# Fitting a nanobody to a DUF2285 domain-containing protein

The starting design was a 117-residue nanobody (VHH) that lay against the helices of its target, a DUF2285 domain-containing protein from Sphingomonadaceae. All structures and outcomes here are predictions from a structural model, plausible but untested by experiment.

Target sequence: MRTKLLHQAPTGSVVSYDRSHLSLYAALLDAEKAGLDWTDAARTLMGINPAAVGAEECWTSHLERARWIVRDGLGNAILAFGQRE

Starting nanobody: QVQLQESGGGLVEAGGSLRLSCLGSGLTWSFIVEGWFRQAPGKEREFVASILVATGSTNYADSVKGRFTISRDNAKNTVYLQMSSLKPEDTAVYYCAGILRGSPGVWGQGTQVTVSS

This is the structural model for those sequences.
Amino acid sequence: MRTKLLHQAPTGSVVSYDRSHLSLYAALLDAEKAGLDWTDAARTLMGINPAAVGAEECWTSHLERARWIVRDGLGNAILAFGQRE
Amino acid sequence: QVQLQESGGGLVEAGGSLRLSCLGSGLTWSFIVEGWFRQAPGKEREFVASILVATGSTNYADSVKGRFTISRDNAKNTVYLQMSSLKPEDTAVYYCAGILRGSPGVWGQGTQVTVSS
């Protein structure tokens, strides 16, 4: 199921939103490594208008969430995705 | 259906090196990220290292930076953890783990690494 993109990504323990957006998180990390400008990445990967109010915060929060999930949050994500809480 | 199997653990002297392997079987080519965790007796399982499968980008816990290297051989569907300059505090059961696109995450069974002083 494709879920609605939140204005800000979740914080704290992994939730169902994270499971639904894992491919997006991977794409954001790939864009960061490639040096892609955030406005282009936001438009193409997230489908948001980078000129819209809150667009940069939306981008930043999701990138920060993605970074956490592949580092300190990876164990939490693996546990959460292996269980259907 | 997807399984991870660790190998390469053992007893090693402080300052020594050891390479852990994590072989994936089943439909493993959909991994987004794979990584290593460890758990010492009486402690919580902690993150050690991870690698993004598509780009090879790596992440490390501060406690192992400069000493451990994670890598992946896509042809063999195997992730490695090269450990150098080992310390007694690296003693733990090491677990391989990964997240797949659209699937539950998976854990391996663990391999014991013991570093003697």

Residues are numbered sequentially along each chain, not by an antibody scheme. The initial interface was largely hydrophobic. In CDR3, I99 nestled among target L22, L74, A77, I78 and F81, while framework F37 and W107 covered target I78, with F37 also reaching target G75. In CDR1, I32 met target A26, and V33 met target V70 and L74. CDR2 set S50 against target L74, L52 against target L29 and V70, T55 against target K33, and N59 against target R71.

Each round mutated the working design, the best nanobody up to that point, and was judged against it.

## Round 1

G35L + A97M + G98T + I99T gave a poorer predicted binder, and the starting design was kept. The variant could not be placed reliably on the target. Threonine is smaller and more polar than I99, a doubtful match for the hydrophobic patch around target L22, I78 and F81. However, the other mutations all added bulk, at 97 and 98 right beside target I78, so crowding was also plausible.

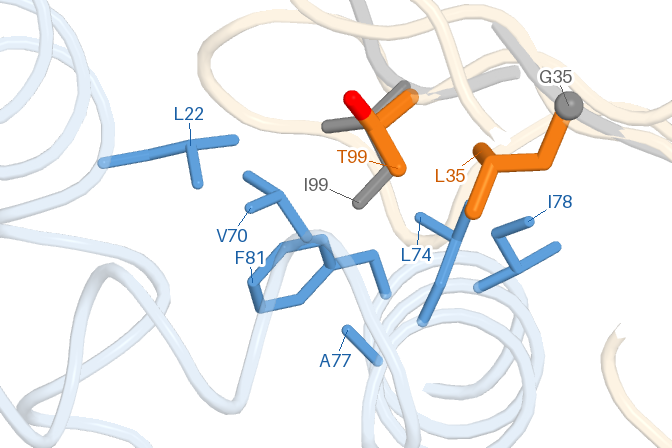
I99T and G35L overlaid on the earlier pose near target L22, L74, I78 and F81, with old side chains gray, new ones orange and target residues blue. Dashes in these pictures mark polar contacts in a single prediction; the description keeps to bonds found in a majority of the models.

## Round 2

G35K + P104S was predicted to bind worse and was dropped. G35 in CDR1 had made no lasting target contact, and P104 in CDR3 had only grazed target F81. Those contacts could not explain why the pose became uncertain. A long, charged lysine may have been hard to accommodate, or the loop may have missed proline's rigidity.

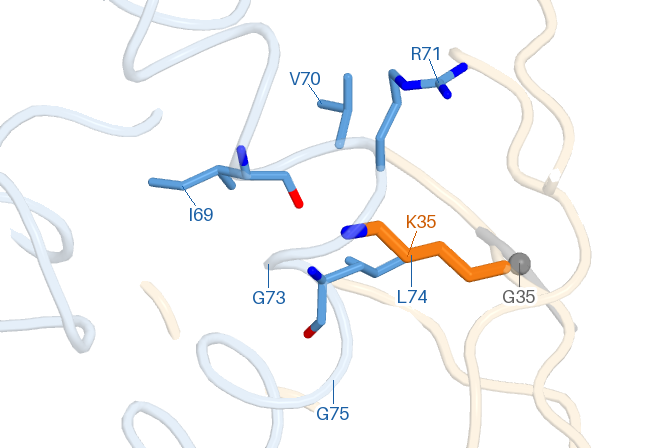
G35K superimposed on the earlier pose, with target V70, R71, L74 and G75.

## Round 3

The predicted effect of I32T + T55D was negative, so the working design stood. No dependable binding mode emerged. Threonine offered less hydrocarbon than I32 had presented to target A26. Aspartate at 55 might have paired with target K33, but target D30 lay nearby and could have repelled it.

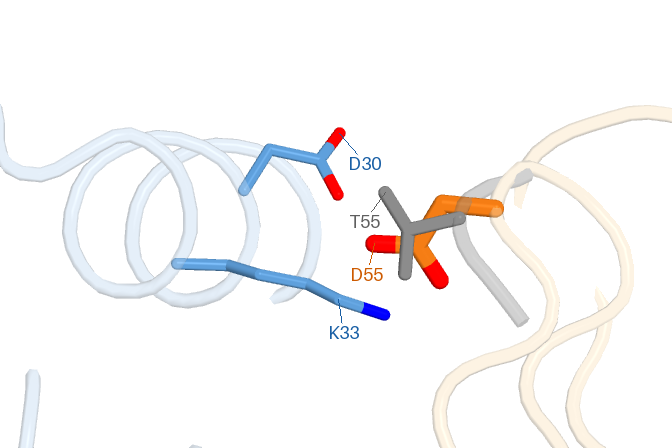
T55D beside target D30 and K33.

## Round 4

L52H + T55W was computed to be unfavorable and was discarded. Both mutations put rings into CDR2, and the model left the complex unresolved. A polar histidine may have been a poor substitute for L52 against target L29 and V70, and tryptophan may have been too large for the place T55 held beside target K33.

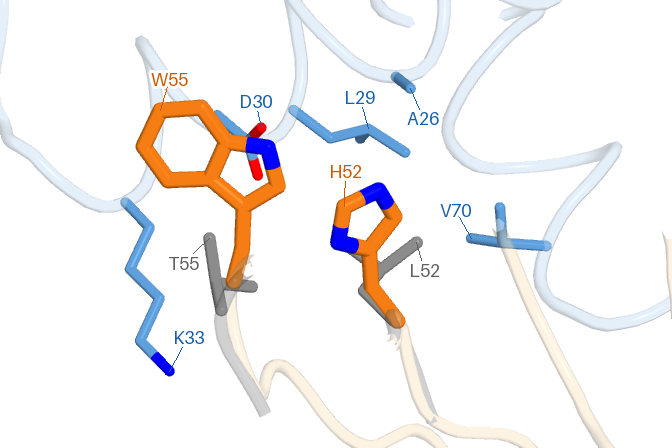
T55W and L52H laid onto the earlier pose, with target A26, L29, D30, K33 and V70.

## Round 5

W29S + T55S was a better predicted binder and became the working design. Serine at 55 kept threonine's hydroxyl and its contact with target K33, while neither residue at nanobody position 29 engaged the target steadily. The contacts therefore left the gain unexplained, and it could have come from either mutation.

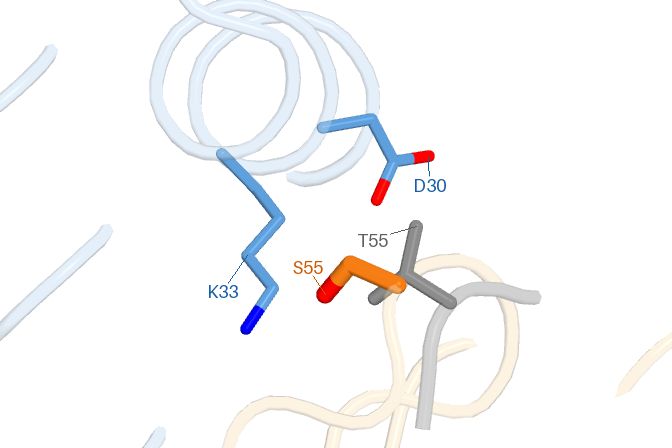
T55S next to target D30 and K33.

## Round 6

S55G + G98P was predicted to bind far worse and was not kept. The variant had no trustworthy pose. Glycine removed the side chain that had rested against target K33. Proline at 98, where glycine had skimmed target I78, restricted the backbone immediately before I99 and may have disturbed how CDR3 presented that residue.

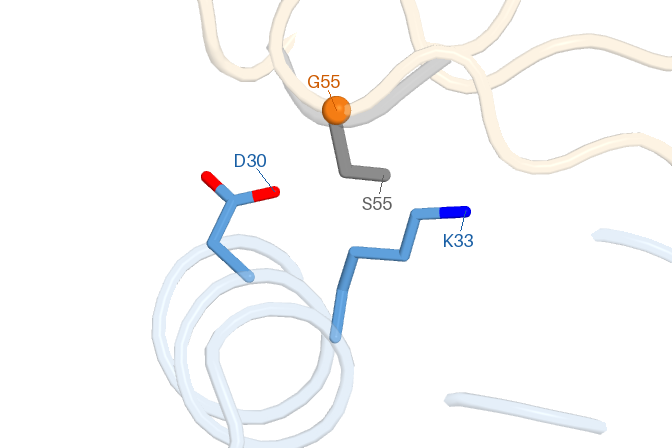
S55G overlaid on the earlier pose, with target D30 and K33.

## Round 7

P104G + G105L yielded a much poorer predicted binder, leaving the working design unchanged. P104 had lightly touched target F81 and R84, and G105 had lain close to target I78, F81 and G82. The model could not settle on a placement for the variant. Leucine may have lacked room where the backbone approached the target, while glycine at 104 may have loosened the loop.

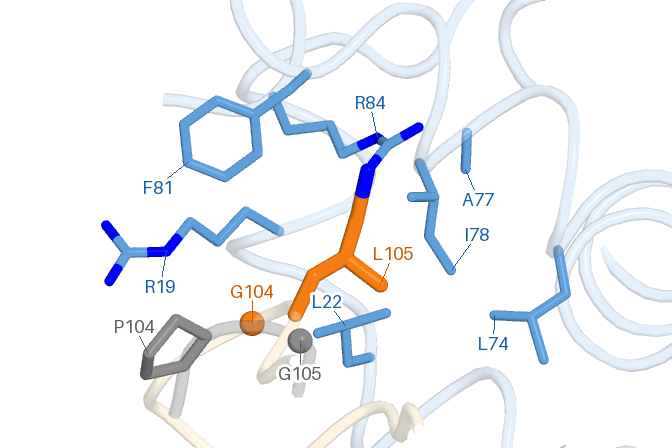
G105L and P104G among target R19, L22, I78, F81 and R84.

## Round 8

For G35V + S57Y, the predicted effect was strongly negative, and the pair was set aside. G35 had just brushed target L74, and S57 in CDR2 had brushed target K33. Enlarging them produced no credible complex, which suggested that a light contact need not mean there is space to fill.

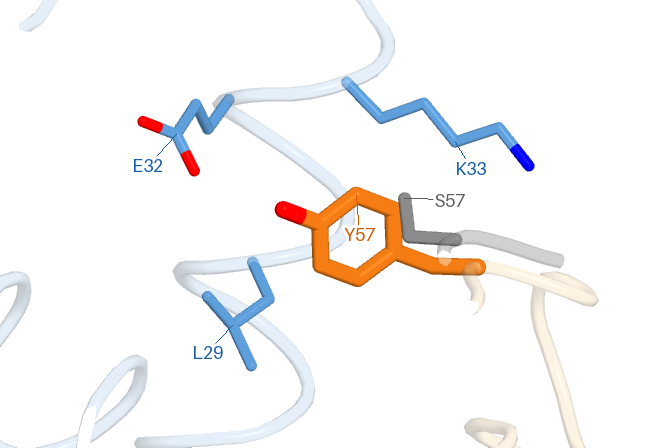
S57Y near target L29, E32 and K33.

## Round 9

L52I + S55D was predicted to bind worse and was rejected. The pose was again uncertain. Isoleucine preserved the hydrophobic character that L52 had offered target L29 and V70, although with different branching. Aspartate at 55 had now appeared in two unfavorable variants, consistent with repulsion from target D30, though it had a partner mutation both times.

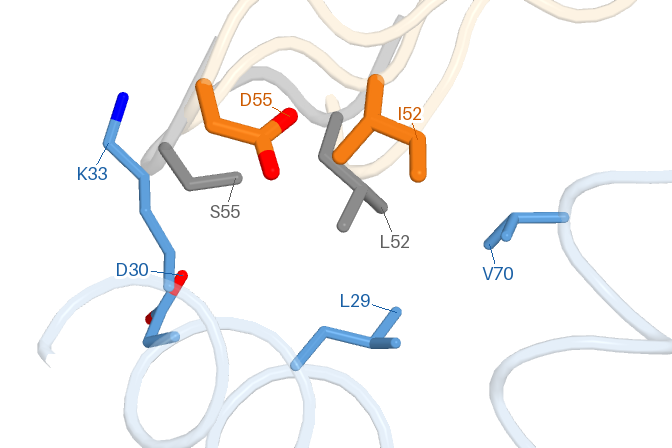
L52I and S55D, with target L29, D30, K33 and V70.

## Round 10

N59E + S103G was a far better predicted binder and was carried forward. N59 had by then been hydrogen-bonded to target R71, and glutamate replaced that bond with a salt bridge, a natural match for arginine's positive charge. G103 in CDR3 came lightly against target R19, where serine had made no steady contact.

The wider interface shifted too. Nanobody S57 settled against target K33 and W107 reached target G75, while I32 left target A26, and V33 and L52 left target V70. The gain could have arisen from the charge pair, from a more pliable CDR3, or from both.

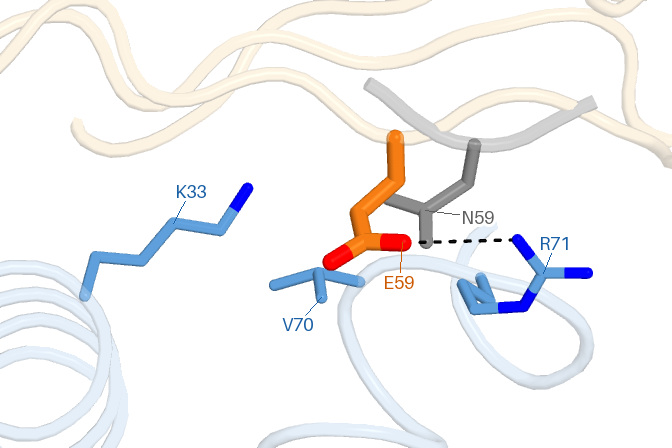
N59E with target K33, V70 and R71.

## Round 11

S57H + I99M was computed to be unfavorable and was not adopted. Histidine only skimmed target D30 and K33, whereas serine had sat firmly against that lysine. Methionine retained isoleucine's contacts with target L22, A77, I78 and F81. The looser fit at 57 was the visible change, although methionine's greater flexibility might also have carried a cost.

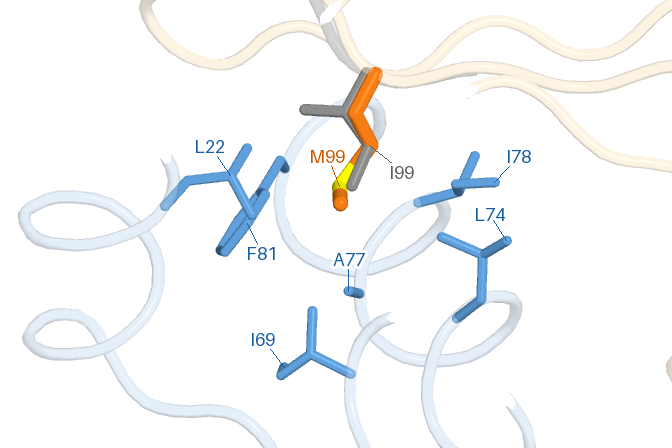
I99M amid target L22, L74, A77, I78 and F81.

## Round 12

I32Y + G35N + A97L + G103M was predicted to bind much worse, so the working design stayed. Every mutation enlarged a side chain, and no reliable pose remained. I32 had lain against target L22 and S23, A97 against target I78, and G103 near target R19, while G35 had no steady partner. Overcrowding was a reasonable inference, but it could not be pinned to one site.

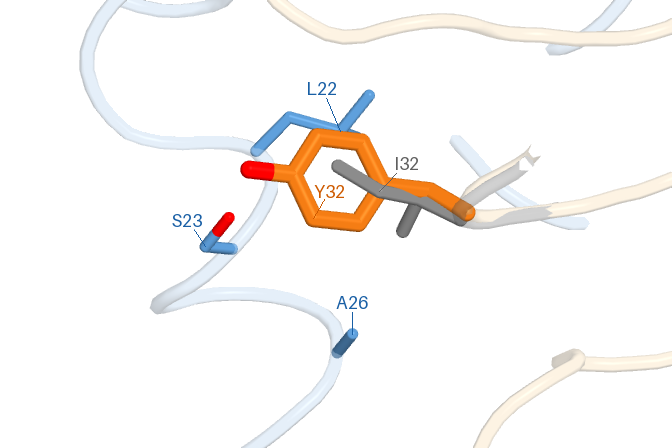
I32Y superimposed on the earlier pose, with target L22, S23 and A26.

## Round 13

The predicted effect of V33I + S57N was positive, and this variant became the working design. Isoleucine, one carbon larger than valine, kept the contact with target L74 and also reached target V70. Asparagine stayed against target K33 and added a hydrogen bond to target D30, whose carboxylate suits an amide donor. Both modest extensions matched their surroundings, and either may have helped.

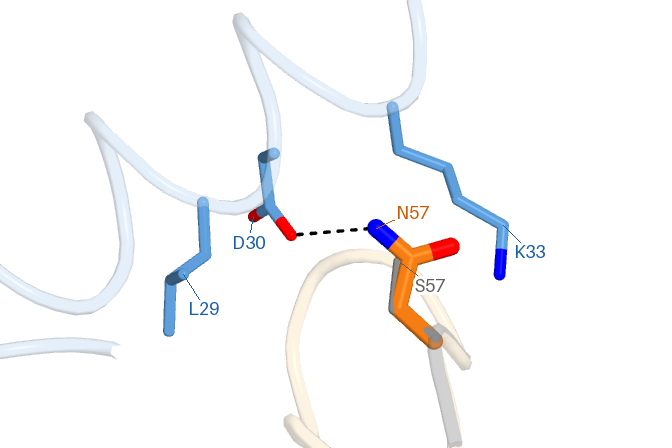
S57N beside target L29, D30 and K33.

## Round 14

I32V + E59N left predicted binding about the same and was not retained. Valine held on to target L22 but no longer reached target S23. Asparagine still lay against target R71, without the salt bridge. Elsewhere, nanobody N57 gained a hydrogen bond to the backbone of target L29, and G105 lost a backbone hydrogen bond with target Q83. The salt bridge thus appeared dispensable in this setting.

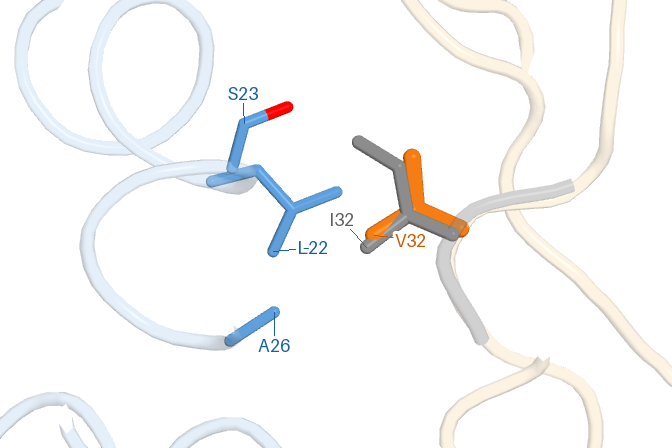
I32V with target L22, S23 and A26.

## Round 15

I32V + L52R + S55A + G103A was a far poorer predicted binder and was abandoned. Arginine looked well connected: it kept leucine's contact with target L29, reached target V70, hydrogen-bonded to the backbone of target A26 and formed a salt bridge with target D30. Nanobody E59 also gained contact with target V70.

Against this, alanine at 55 could not maintain serine's hydrogen bond to target D30, and positions 32 and 103 lost steady contact with the target. Nanobody F47 parted from target L74, I99 from target L22, and R101 from its hydrogen-bond partner, target S23. The new CDR2 contacts may have come at the expense of the fit around target L22.

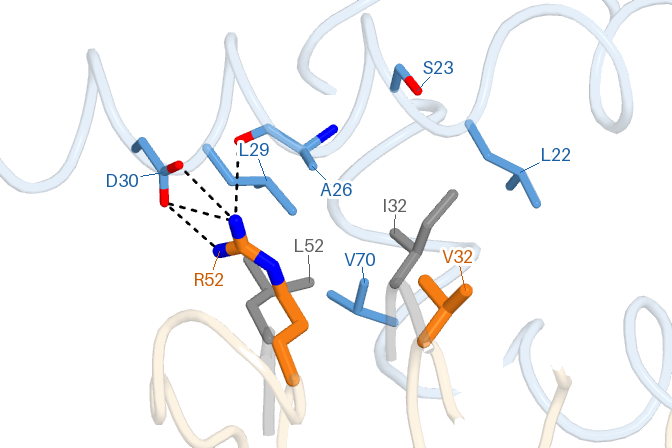
L52R and I32V, with target L22, S23, A26, L29, D30 and V70.

## Round 16

I32V + A54R + G102T + P104V was computed to be favorable and replaced the working design. V32 touched target L22 but not S23, and V104 took over proline's contact with target Q83. Neither R54 nor T102 engaged the target steadily, and nanobody R101 lost its hydrogen bond to target S23. The contacts did not account for the improvement, which may have reflected loop shape.

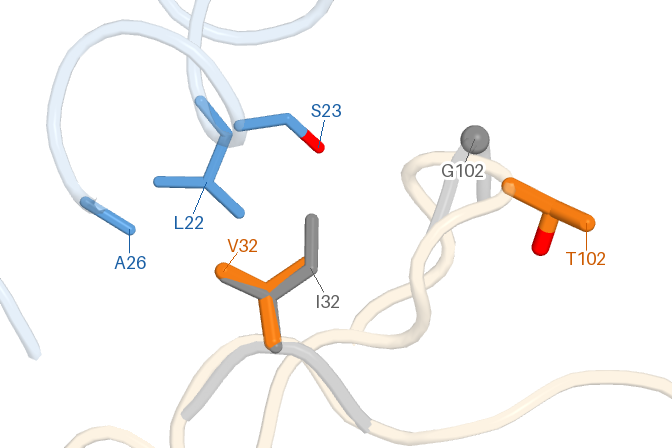
I32V and G102T, shown with target L22, S23 and A26.

## Round 17

With L52I + E59N, the predicted effect was roughly neutral, and the working design was kept. Isoleucine preserved leucine's contacts with target A26 and L29 and added target D30, while nanobody N57 gained a hydrogen bond to the backbone of target L29. Target R71 still touched N59 but lost its salt bridges to nanobody positions 59 and 62. Either these changes offset one another or none mattered much.

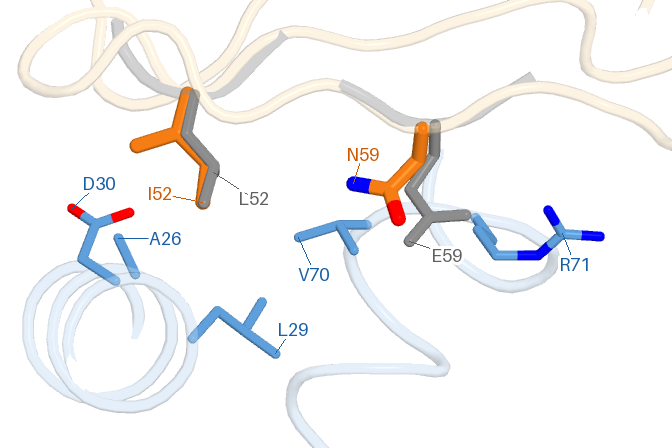
L52I and E59N, with target A26, L29, D30, V70 and R71.

## Round 18

E34M + E59N was predicted to bind about equally well and was not carried forward. Position 34 in CDR1 had no steady target contact with either side chain. Asparagine again rested against target R71, and the salt bridges from nanobody E59 and D62 disappeared. This cast further doubt on glutamate as the sole source of the large gain in round 10.

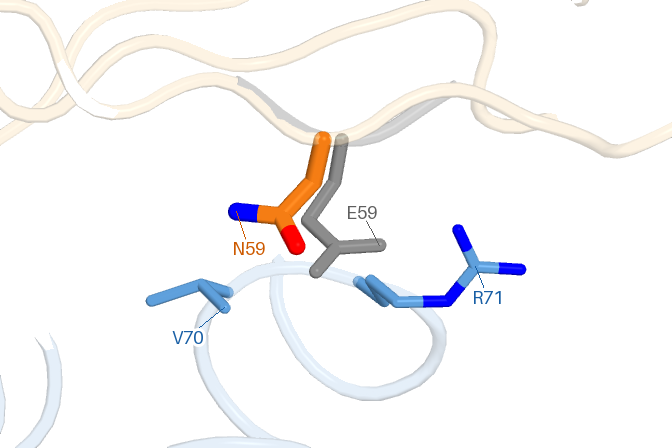
E59N near target V70 and R71.

## The resulting design

The best design was that of round 16, a far better predicted binder than the start, with a confidently modelled interface. It carried W29S + I32V + V33I + A54R + T55S + S57N + N59E + G102T + S103G + P104V.

Final nanobody: QVQLQESGGGLVEAGGSLRLSCLGSGLTSSFVIEGWFRQAPGKEREFVASILVRSGNTEYADSVKGRFTISRDNAKNTVYLQMSSLKPEDTAVYYCAGILRTGVGVWGQGTQVTVSS

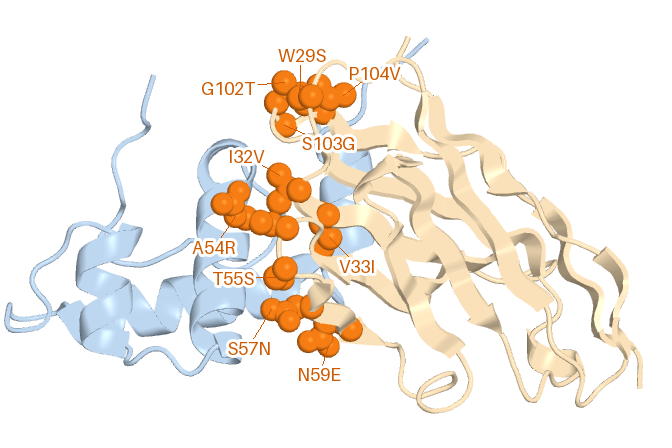
The whole final complex, with the target pale blue, the nanobody pale orange and side chains that differ from the start as orange spheres.

## What the target wanted from a binder

The predictions favored hydrophobic cover for the target's helices. I99 lay against target L22, A77, I78 and F81, and aromatic F37 and W107 together covered target L74, G75, I78 and L79. Aliphatic residues of moderate size completed the fit: V32 at target L22, I33 at target V70 and L74, and leucine, or apparently isoleucine, at 52 against target A26 and L29.

Beside target D30 and K33, the predictions favored compact, neutral hydrogen-bond donors, S55 and N57. Target R71 was met by F47, the backbone of Y60 and the acidic E59 and D62, although asparagine at 59 served about as well. S50 hydrogen-bonded to the backbone of target V70. In CDR3, glycines at 103 and 105 used their backbones to bond with target R19 and F81, respectively.

The predictions disfavored variants with larger residues at 35, 97, 98, 103 or 105, aspartate at 55, rings at 52, 55 or 57, arginine at 52, or a replacement for I99. Since mutations always came in groups, these were cautions about combinations, with no single substitution shown to be responsible.